Biochemist: How does a binder cover a greasy patch of protein surface while also accommodating the charges around its rim? That is the problem posed by this site on a DUF3783 domain-containing protein from Oscillospiraceae. The binder is a nanobody.

The target sequence is: MFMSRKLLLFGFEELPTILAAAAAAGPFGAEVVPVARQDYNKPLAVLAGLDDDPGTVLPFNGGPLGGRMVVLCGLEDQVDRLLPALSQAGIGRDCLKAVLTPHNRTWTAVKLYQELLREHQAMNGR

The starting nanobody is: QVQLQESGGGLVQAGGSLRLSCAASGSVNNLKAMGWYRQAPGKQREFVAISSNKINVAAGSVKGRFTISRDNAKNTVYLQMNSLEPEDTAVYYCNVDQNGQNYWGQGTQVTVSA

Folding the sequences together gives this model.
């Protein structure tokens, strides 16, 4: 199965931050895909273009996630090189990061963010 | 300091096309990024597209239908909007970044009728 390389962007609302992500992703052949807040309740696979959007999900009307998040699609073998590149572009530890997997592909951005935040807090101990 | 003037909005039937323009004037010296946002009634403002040097990015919702371009000699950014849908109805705002400062236009209305 061919899967195009994508970096889904959540909470990236300003021009310089979107450009920084695009510049970091370009050498890896990855397209950045800024996701509008109204789509935060759609499955990740739909946002990545892997599944059709059935059009039955109402627009998300909740608040911001609380921070930035990126989802790496088709980039599993490049994580060790991509993460440092993102950090050098200003997308470091303040941005939660995940890989799209068979397990999380049906999750929403909201669900994924909360799980990553919970994991991040558990790793920091306090 | 930097003034932005959008134009090209209007009323169009679904499936139609519009071309938006945004010209920057005033204290312009080196615009690094120029782009478009939109806000539909009752919704939050959302990113549409940005152009900077050789990098163009479009939001997932408009990819393949909208194309951004720039004329650097005129400090003008364009948004070619094809295959318009009623869901594209919004006020479209120009946004530019110059030396870390963000400037916003007044907006131009795009209305797509069924």
């Amino acid at each position: 199965m061919f899967m195009s390389r994508k970096l889904l962007l959540f909470g990236f609302e300003e021009l310089p931050t979107i450009l920084a992500a695009a510049a970091a992703a370009g050498p890896f052949g990855a397209e950045v895909v800024p996701v509008a807040r109204q789509d935060y309740n759609k499955p990740l696979a739909v946002l990545a273009g892997l599944d059709d959007d059935p059009g039955t999900v109402l627009p998300f009307n909740g608040g911001p996630l609380g921070g930035r998040m990126v989802v790496l699609c088709g980039l599993e073998d490049q994580v060790d090189r991509l993460l440092p590149a993102l950090s050098q572009a200003g997308i470091g530890r303040d941005c939660l990061k995940a890989v799209l997997t068979p397990h999380n592909r049906t999750w929403t951005a909201v669900k994924l963010y909360q799980e990553l935040l919970r994991e991040h807090q558990a790793m920091n101990g306090r | 300091q930097v003034q932005l003037q959008e134009s090209g909005g209007g009323l169009v039937q679904a499936g139609g096309s519009l071309r938006l323009s945004c010209a920057a004037s005033g204290s312009v010296n080196n615009l690094k990024a120029m782009g478009w946002y939109r806000q539909a009634p009752g919704k939050q403002r959302e990113f549409v597209a940005i152009s900077s040097n050789k990098i163009n990015v479009a939001a997932g919702s408009v990819k393949g239908r909208f194309t951004i371009s720039r004329d650097n000699a005129k400090n003008t950014v364009y948004l070619q909007m094809n295959s318009l849908e009623p869901e594209d109805t919004a006020v479209y705002y120009c946004n530019v970044d110059q030396n870390g400062q963000n400037y916003w236009g007044q907006g131009t209305q795009v209305t797509v009728s069924a």

Structural biologist: All the structures and binding outcomes here are computed predictions, not measurements. Numbering runs sequentially along each chain, without an antibody scheme.

At the start, the binder's framework residues Tyr37 and Phe47, with Ile50 in CDR2 and Asn95 in CDR3, gather around the target's helical Leu15. Binder Val57 lies against target Ile18, Val32 and Pro34, where helix meets strand. At the rim, binder Gln44 hydrogen-bonds to target Arg37, and binder Lys63 forms a salt bridge with target Glu31. Each design is compared with the best so far, its parent.

Biochemist: Should I expect Ile50→Lys/Ile55→Thr to boost binding?

Structural biologist: No, expect a steep decline. In the parent, these CDR2 isoleucines cover the target helix, Ile50 at target Leu15 and Leu19, and Ile55 at target Ala23. The variant has no reliable docked position. Putting a charge and a hydroxyl against hydrocarbon is probably costly, though the two effects can't be separated.

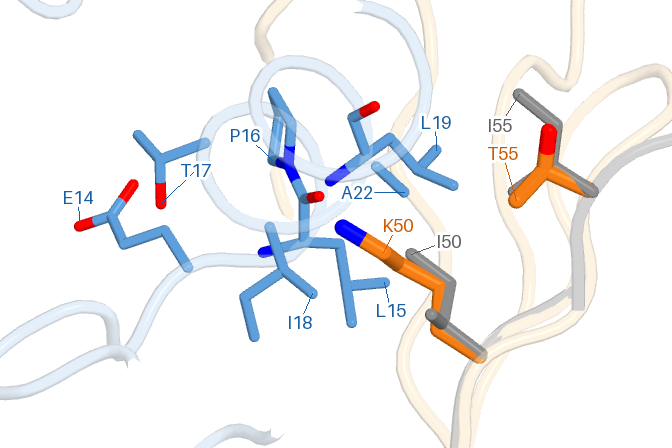
Ile50→Lys/Ile55→Thr overlaid on the parent's pose, with old side chains gray, new ones orange, and target residues including Leu15, Leu19 and Ala22 blue. Each close-up shows one of several predicted models, with close polar atoms joined by dashes; a bond that most other predictions lack is treated as absent in the text.

Biochemist: Does Val57→Thr/Asn102→Ile make this a better binder?

Structural biologist: No, a far worse one is predicted. Threonine keeps Val57's shape but would bring a hydroxyl to target Ile18, Val32 and Pro34. In CDR3, Asn102 grazes target Glu14, an unlikely partner for isoleucine. Either mismatch could explain why the complex becomes uncertain.

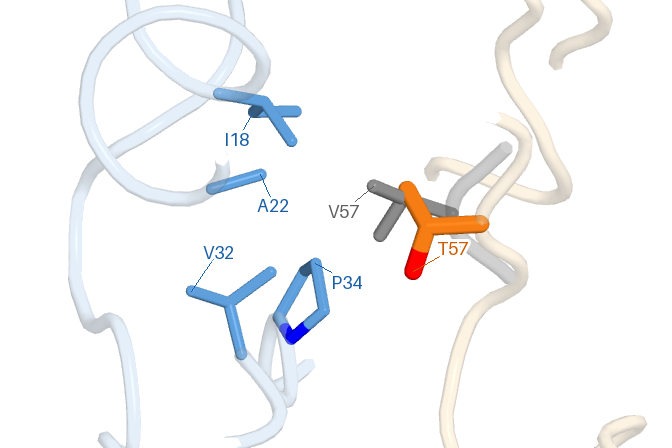
Val57→Thr overlaid on the parent's pose, beside target Ile18, Val32 and Pro34.

Biochemist: What is the expected binding outcome of Ala59→Arg/Asp97→Leu?

Structural biologist: Probably much diminished binding. Ala59 in CDR2 only brushes target Pro34, as Asp97 in CDR3 does target Pro16. The variant can't be placed convincingly, and such faint contacts don't explain so large a loss.

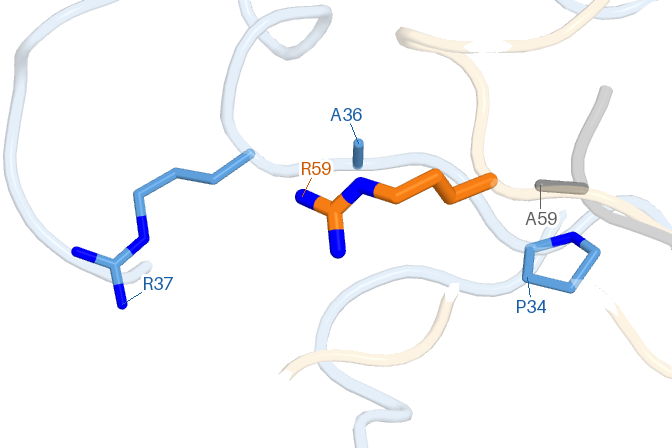
Ala59→Arg with target Pro34, Ala36 and Arg37.

Biochemist: After Lys54→Thr/Asp97→Tyr, does the nanobody bind more or less avidly?

Structural biologist: Far less avidly, the prediction suggests. Lys54 in CDR2 has no lasting target contact, and Asp97 hardly reaches target Pro16. Two charges disappear together, but with no trustworthy complex the cause stays unclear.

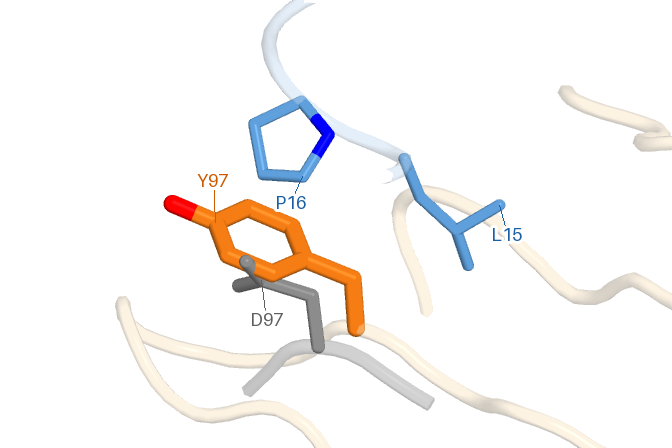
Asp97→Tyr with target Leu15 and Pro16.

Biochemist: Hypothetically, would Gly35→Pro/Ile50→Lys make binding worse or better?

Structural biologist: Much worse, as modelled, with no clear binding mode. Gly35, at the end of CDR1, skims target Leu15, and proline could distort the backbone there. Lysine again puts a charge where Ile50 meets target Leu15 and Leu19. Both mutations are suspects.

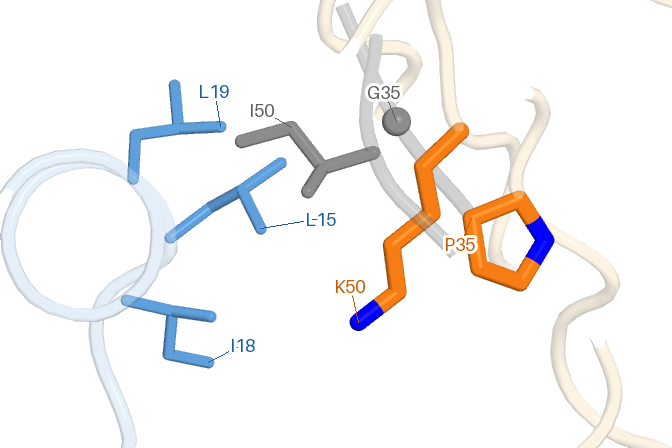
Gly35→Pro/Ile50→Lys with target Leu15, Ile18 and Leu19.

Biochemist: Does the Val96→Tyr variant hold on to the target more tightly?

Structural biologist: Seemingly not; its predicted grip stays similar. Neither side chain at this CDR3 position makes a consistent target contact, so the ring presumably has nothing to add. The starting design remains the parent.

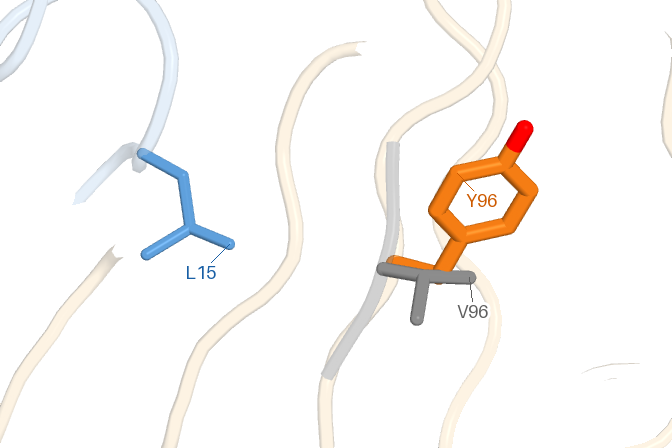
Val96→Tyr with target Leu15.

Biochemist: Should I expect Gly35→Met/Ala59→Val to boost binding?

Structural biologist: No, expect a large decline. The binder's Gly35 and Ala59 lightly touch target Leu15 and Pro34, respectively, and the enlarged variant finds no dependable fit. Methionine may crowd the space around target Leu15, but valine's part is unresolved.

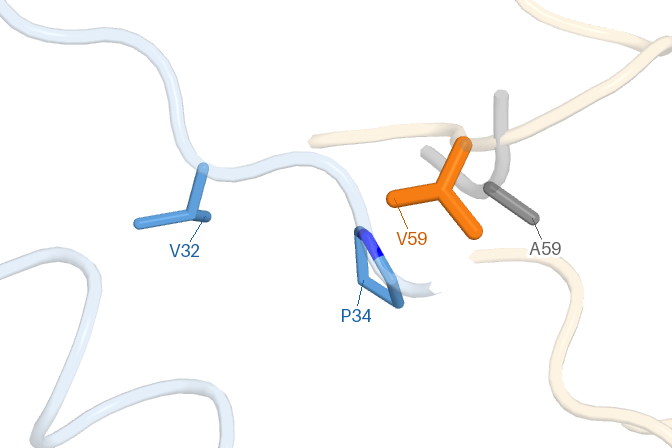
Ala59→Val overlaid on the parent's pose, beside target Val32 and Pro34.

Biochemist: Does Ser52→Leu/Val57→Ala make this a better binder?

Structural biologist: No, a far worse one in the prediction. In CDR2, Ser52 rests on target Leu19, while Val57 spans target Ile18, Val32 and Pro34. The variant's placement is uncertain; leucine might overfill one spot, or alanine leave a gap at the other.

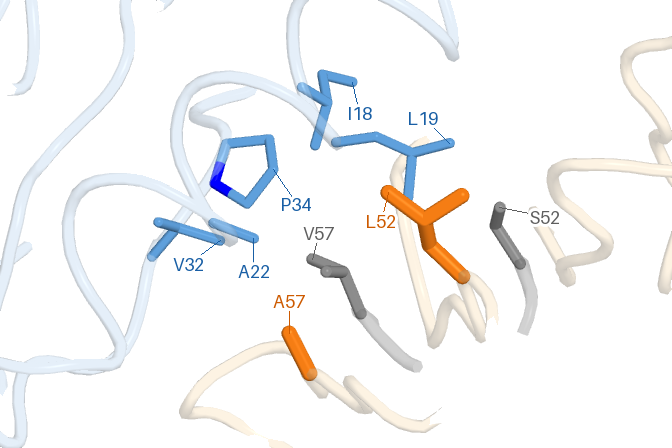
Ser52→Leu/Val57→Ala with target Ile18, Leu19, Val32 and Pro34.

Biochemist: What is the expected outcome of Val57→Ile/Asp97→Tyr?

Structural biologist: Probably greatly diminished binding, and no well-defined complex emerges. Isoleucine adds just one carbon where Val57 meets target Ile18, Val32 and Pro34, so that fit may be tight. The tyrosine introduced near target Pro16 could also be responsible.

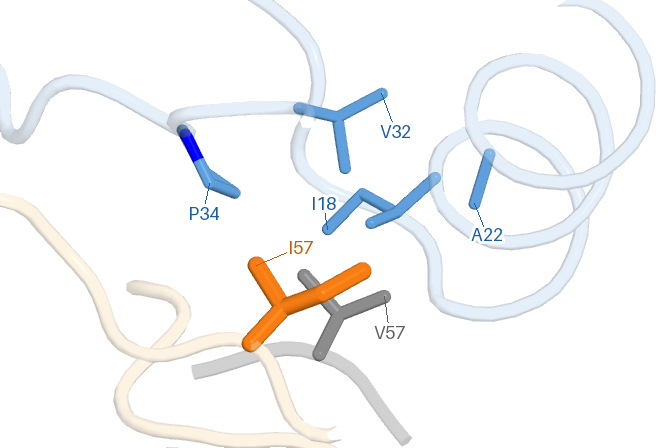
Val57→Ile with target Ile18, Ala22, Val32 and Pro34.

Biochemist: After Ser52→Gly/Asn102→Ser, is binding more or less avid?

Structural biologist: Apparently neither; predicted binding looks unchanged. Gly52 retains only a trace of the serine's contact with target Leu19, and Ser102 loses the light touch on target Glu14. Binder Ile55 gains target Ala22, perhaps compensating. Neither original side chain seems essential, and the parent stays.

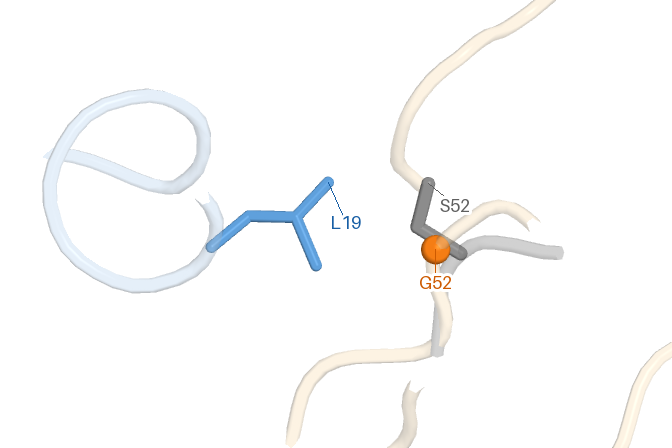
Ser52→Gly with target Leu19.

Biochemist: Hypothetically, would Ile55→Phe/Ala59→Leu make binding worse or better?

Structural biologist: Better, by prediction. Where Ile55 meets only target Ala23, Phe55 covers both Ala22 and Ala23. Leu59 turns a glancing contact with target Pro34 into packing against Pro34 and Ala36. These compact nonpolar target residues plausibly leave room for larger hydrophobic partners. Both mutations enter the new parent, with their shares unknown.

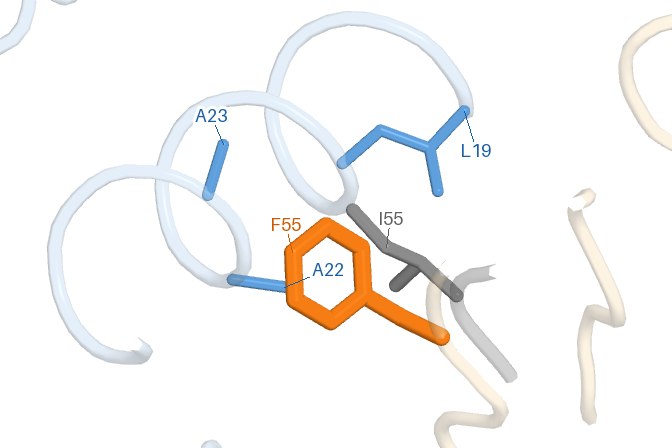
Ile55→Phe with target Leu19, Ala22 and Ala23.

Biochemist: Does the Leu31→Ile/Asp97→Tyr variant hold on more tightly?

Structural biologist: Seemingly yes, as modelled, and both mutations carry forward. Position 31 in CDR1 has no persistent contact before or after. Asp97 has none in this parent either, whereas Tyr97 lies against target Leu15, Pro16 and Leu19. Binder Phe55 also reaches target Leu19.

A ring should suit that nonpolar surface better than a carboxylate. Yet the same tyrosine appears in two earlier designs that fare badly, so its partner mutations or the changed parent evidently matter.

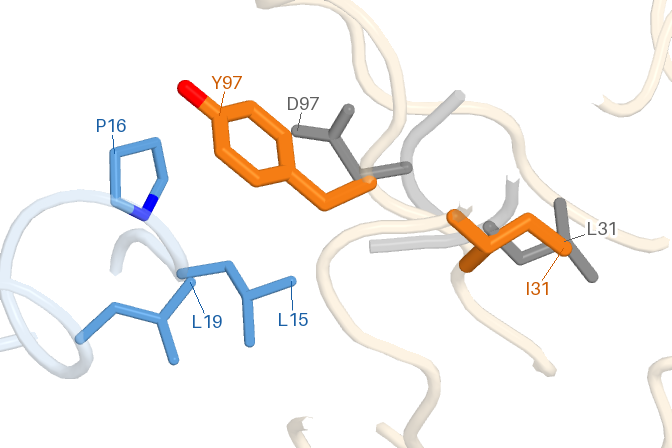
Leu31→Ile/Asp97→Tyr with target Leu15, Pro16 and Leu19.

Biochemist: Should I expect Ala58→Phe to boost binding?

Structural biologist: Yes, a boost is predicted, and Phe58 joins the parent. In CDR2, Ala58 grazes target Pro34, and the ring merely brushes target Val33 and Pro34. Meanwhile, binder Phe47 loses its packing with target Leu15. The contacts don't account for this gain.

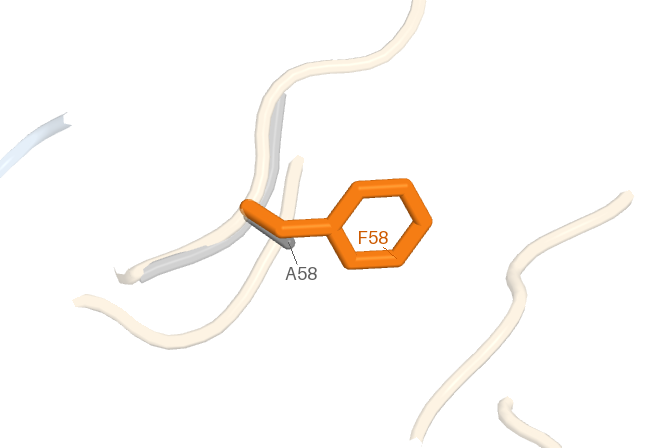
Ala58→Phe, with no target residue near enough to be drawn.

Biochemist: Does Ile50→Met/Asn102→Lys make this a better binder?

Structural biologist: Yes, in the prediction it does. Met50 keeps target Leu15 and Leu19 while giving up Ile18. Asn102 only skirts target Glu14, Leu15 and Pro16, but Lys102 forms a salt bridge with that glutamate. Binder Tyr97 now hydrogen-bonds to it too, and binder Phe47 regains target Leu15, although Phe55 slips off target Leu19.

Pairing a rim charge while keeping the center hydrophobic is a plausible explanation, though neither mutation is isolated. This becomes the parent.

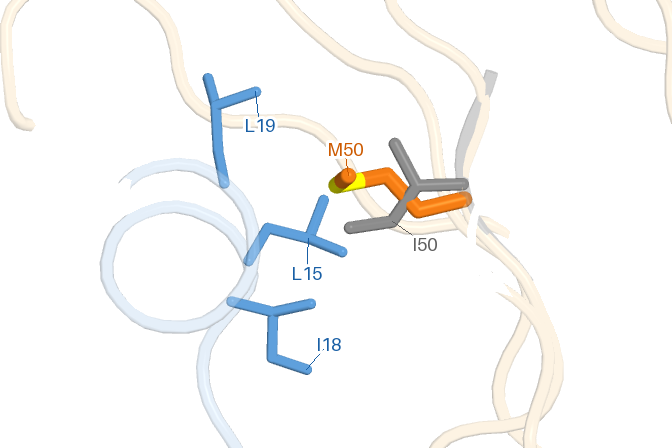
Ile50→Met with target Leu15, Ile18 and Leu19.

Biochemist: What is the expected outcome of Leu59→Ile/Asn95→Ser?

Structural biologist: Probably diminished binding. Leu59 stretches across target Pro34, Val35 and Ala36, whereas isoleucine, branching nearer the backbone, keeps only Ala36. The shorter Ser95 scarcely reaches target Leu15, which Asn95 presses against. Binder Tyr97 also loses its packing with target Leu15 and its hydrogen bond to Glu14. Lost reach at either position could explain the decline.

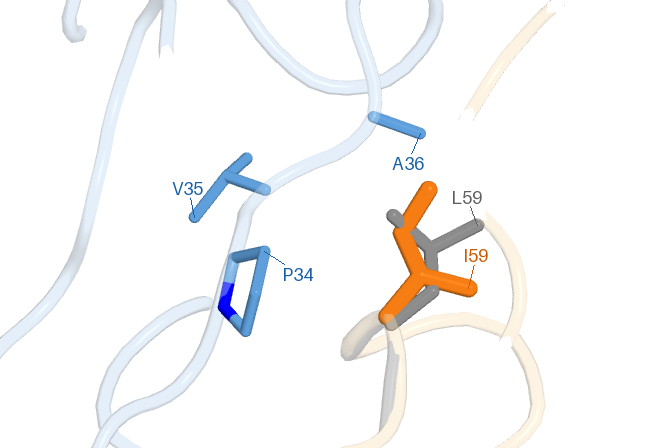
Leu59→Ile with target Pro34, Val35 and Ala36.

Biochemist: After Met50→Trp/Phe55→Met, does the nanobody bind more or less avidly?

Structural biologist: Far less avidly, it seems from the prediction, which offers no credible docking. Tryptophan may be too bulky for Met50's place against target Leu15 and Leu19, while methionine removes the flat ring covering target Ala22 and Ala23. Neither mutation is kept.

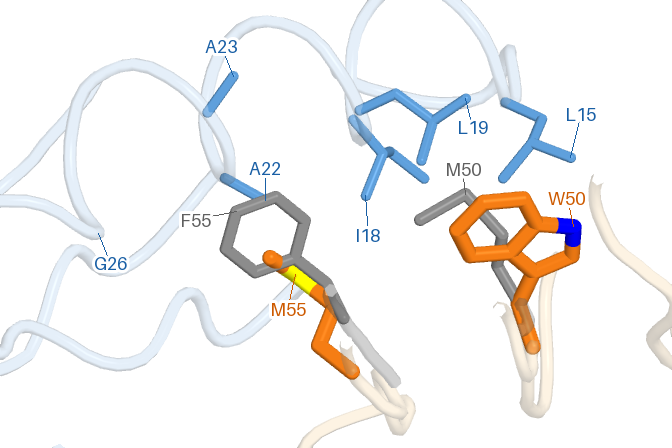
Met50→Trp/Phe55→Met with target Leu15, Leu19, Ala22 and Ala23.

Biochemist: Which design is best overall?

Structural biologist: The one carrying Leu31→Ile/Ile50→Met/Ile55→Phe/Ala58→Phe/Ala59→Leu/Asp97→Tyr/Asn102→Lys. It is predicted to bind far better than the start, with a confidently modelled interface.

Its sequence is: QVQLQESGGGLVQAGGSLRLSCAASGSVNNIKAMGWYRQAPGKQREFVAMSSNKFNVFLGSVKGRFTISRDNAKNTVYLQMNSLEPEDTAVYYCNVYQNGQKYWGQGTQVTVSA

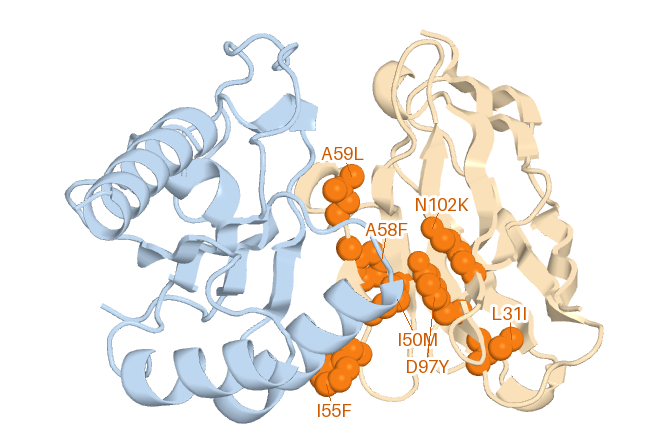
The final complex, with the target pale blue, the binder pale orange, and side chains that differ from the start as orange spheres.

Biochemist: So what does this target want from a binder?

Structural biologist: The predictions favor a fitted, largely hydrophobic surface. The binder's Tyr37, Phe47, Met50, Asn95 and Tyr97 surround target Leu15, with Tyr37 also hydrogen-bonding to the target backbone at Glu13 and Leu15. In CDR2, they favor a ring at 55 over the target's helical alanines, valine at 57 between helix and strand, and leucine at 59 along target Pro34 to Ala36. Binder Phe58 helps for reasons that remain unclear.

At the rim, they favor complementary polar partners: binder Lys102 and Tyr97 for target Glu14, binder Lys63 for target Glu31, and binder Gln44 for target Arg37. Binder Gly60 adds a backbone hydrogen bond with target Pro34.

The cautions are less certain, because they all come from paired mutations. The predictions argue against replacing binder Gly35 or Val57, putting charge or a large ring at 50, and shortening the reach of 59 and 95. They favor keeping the center snug and adding bulk or charge where there is uncovered target surface to meet it.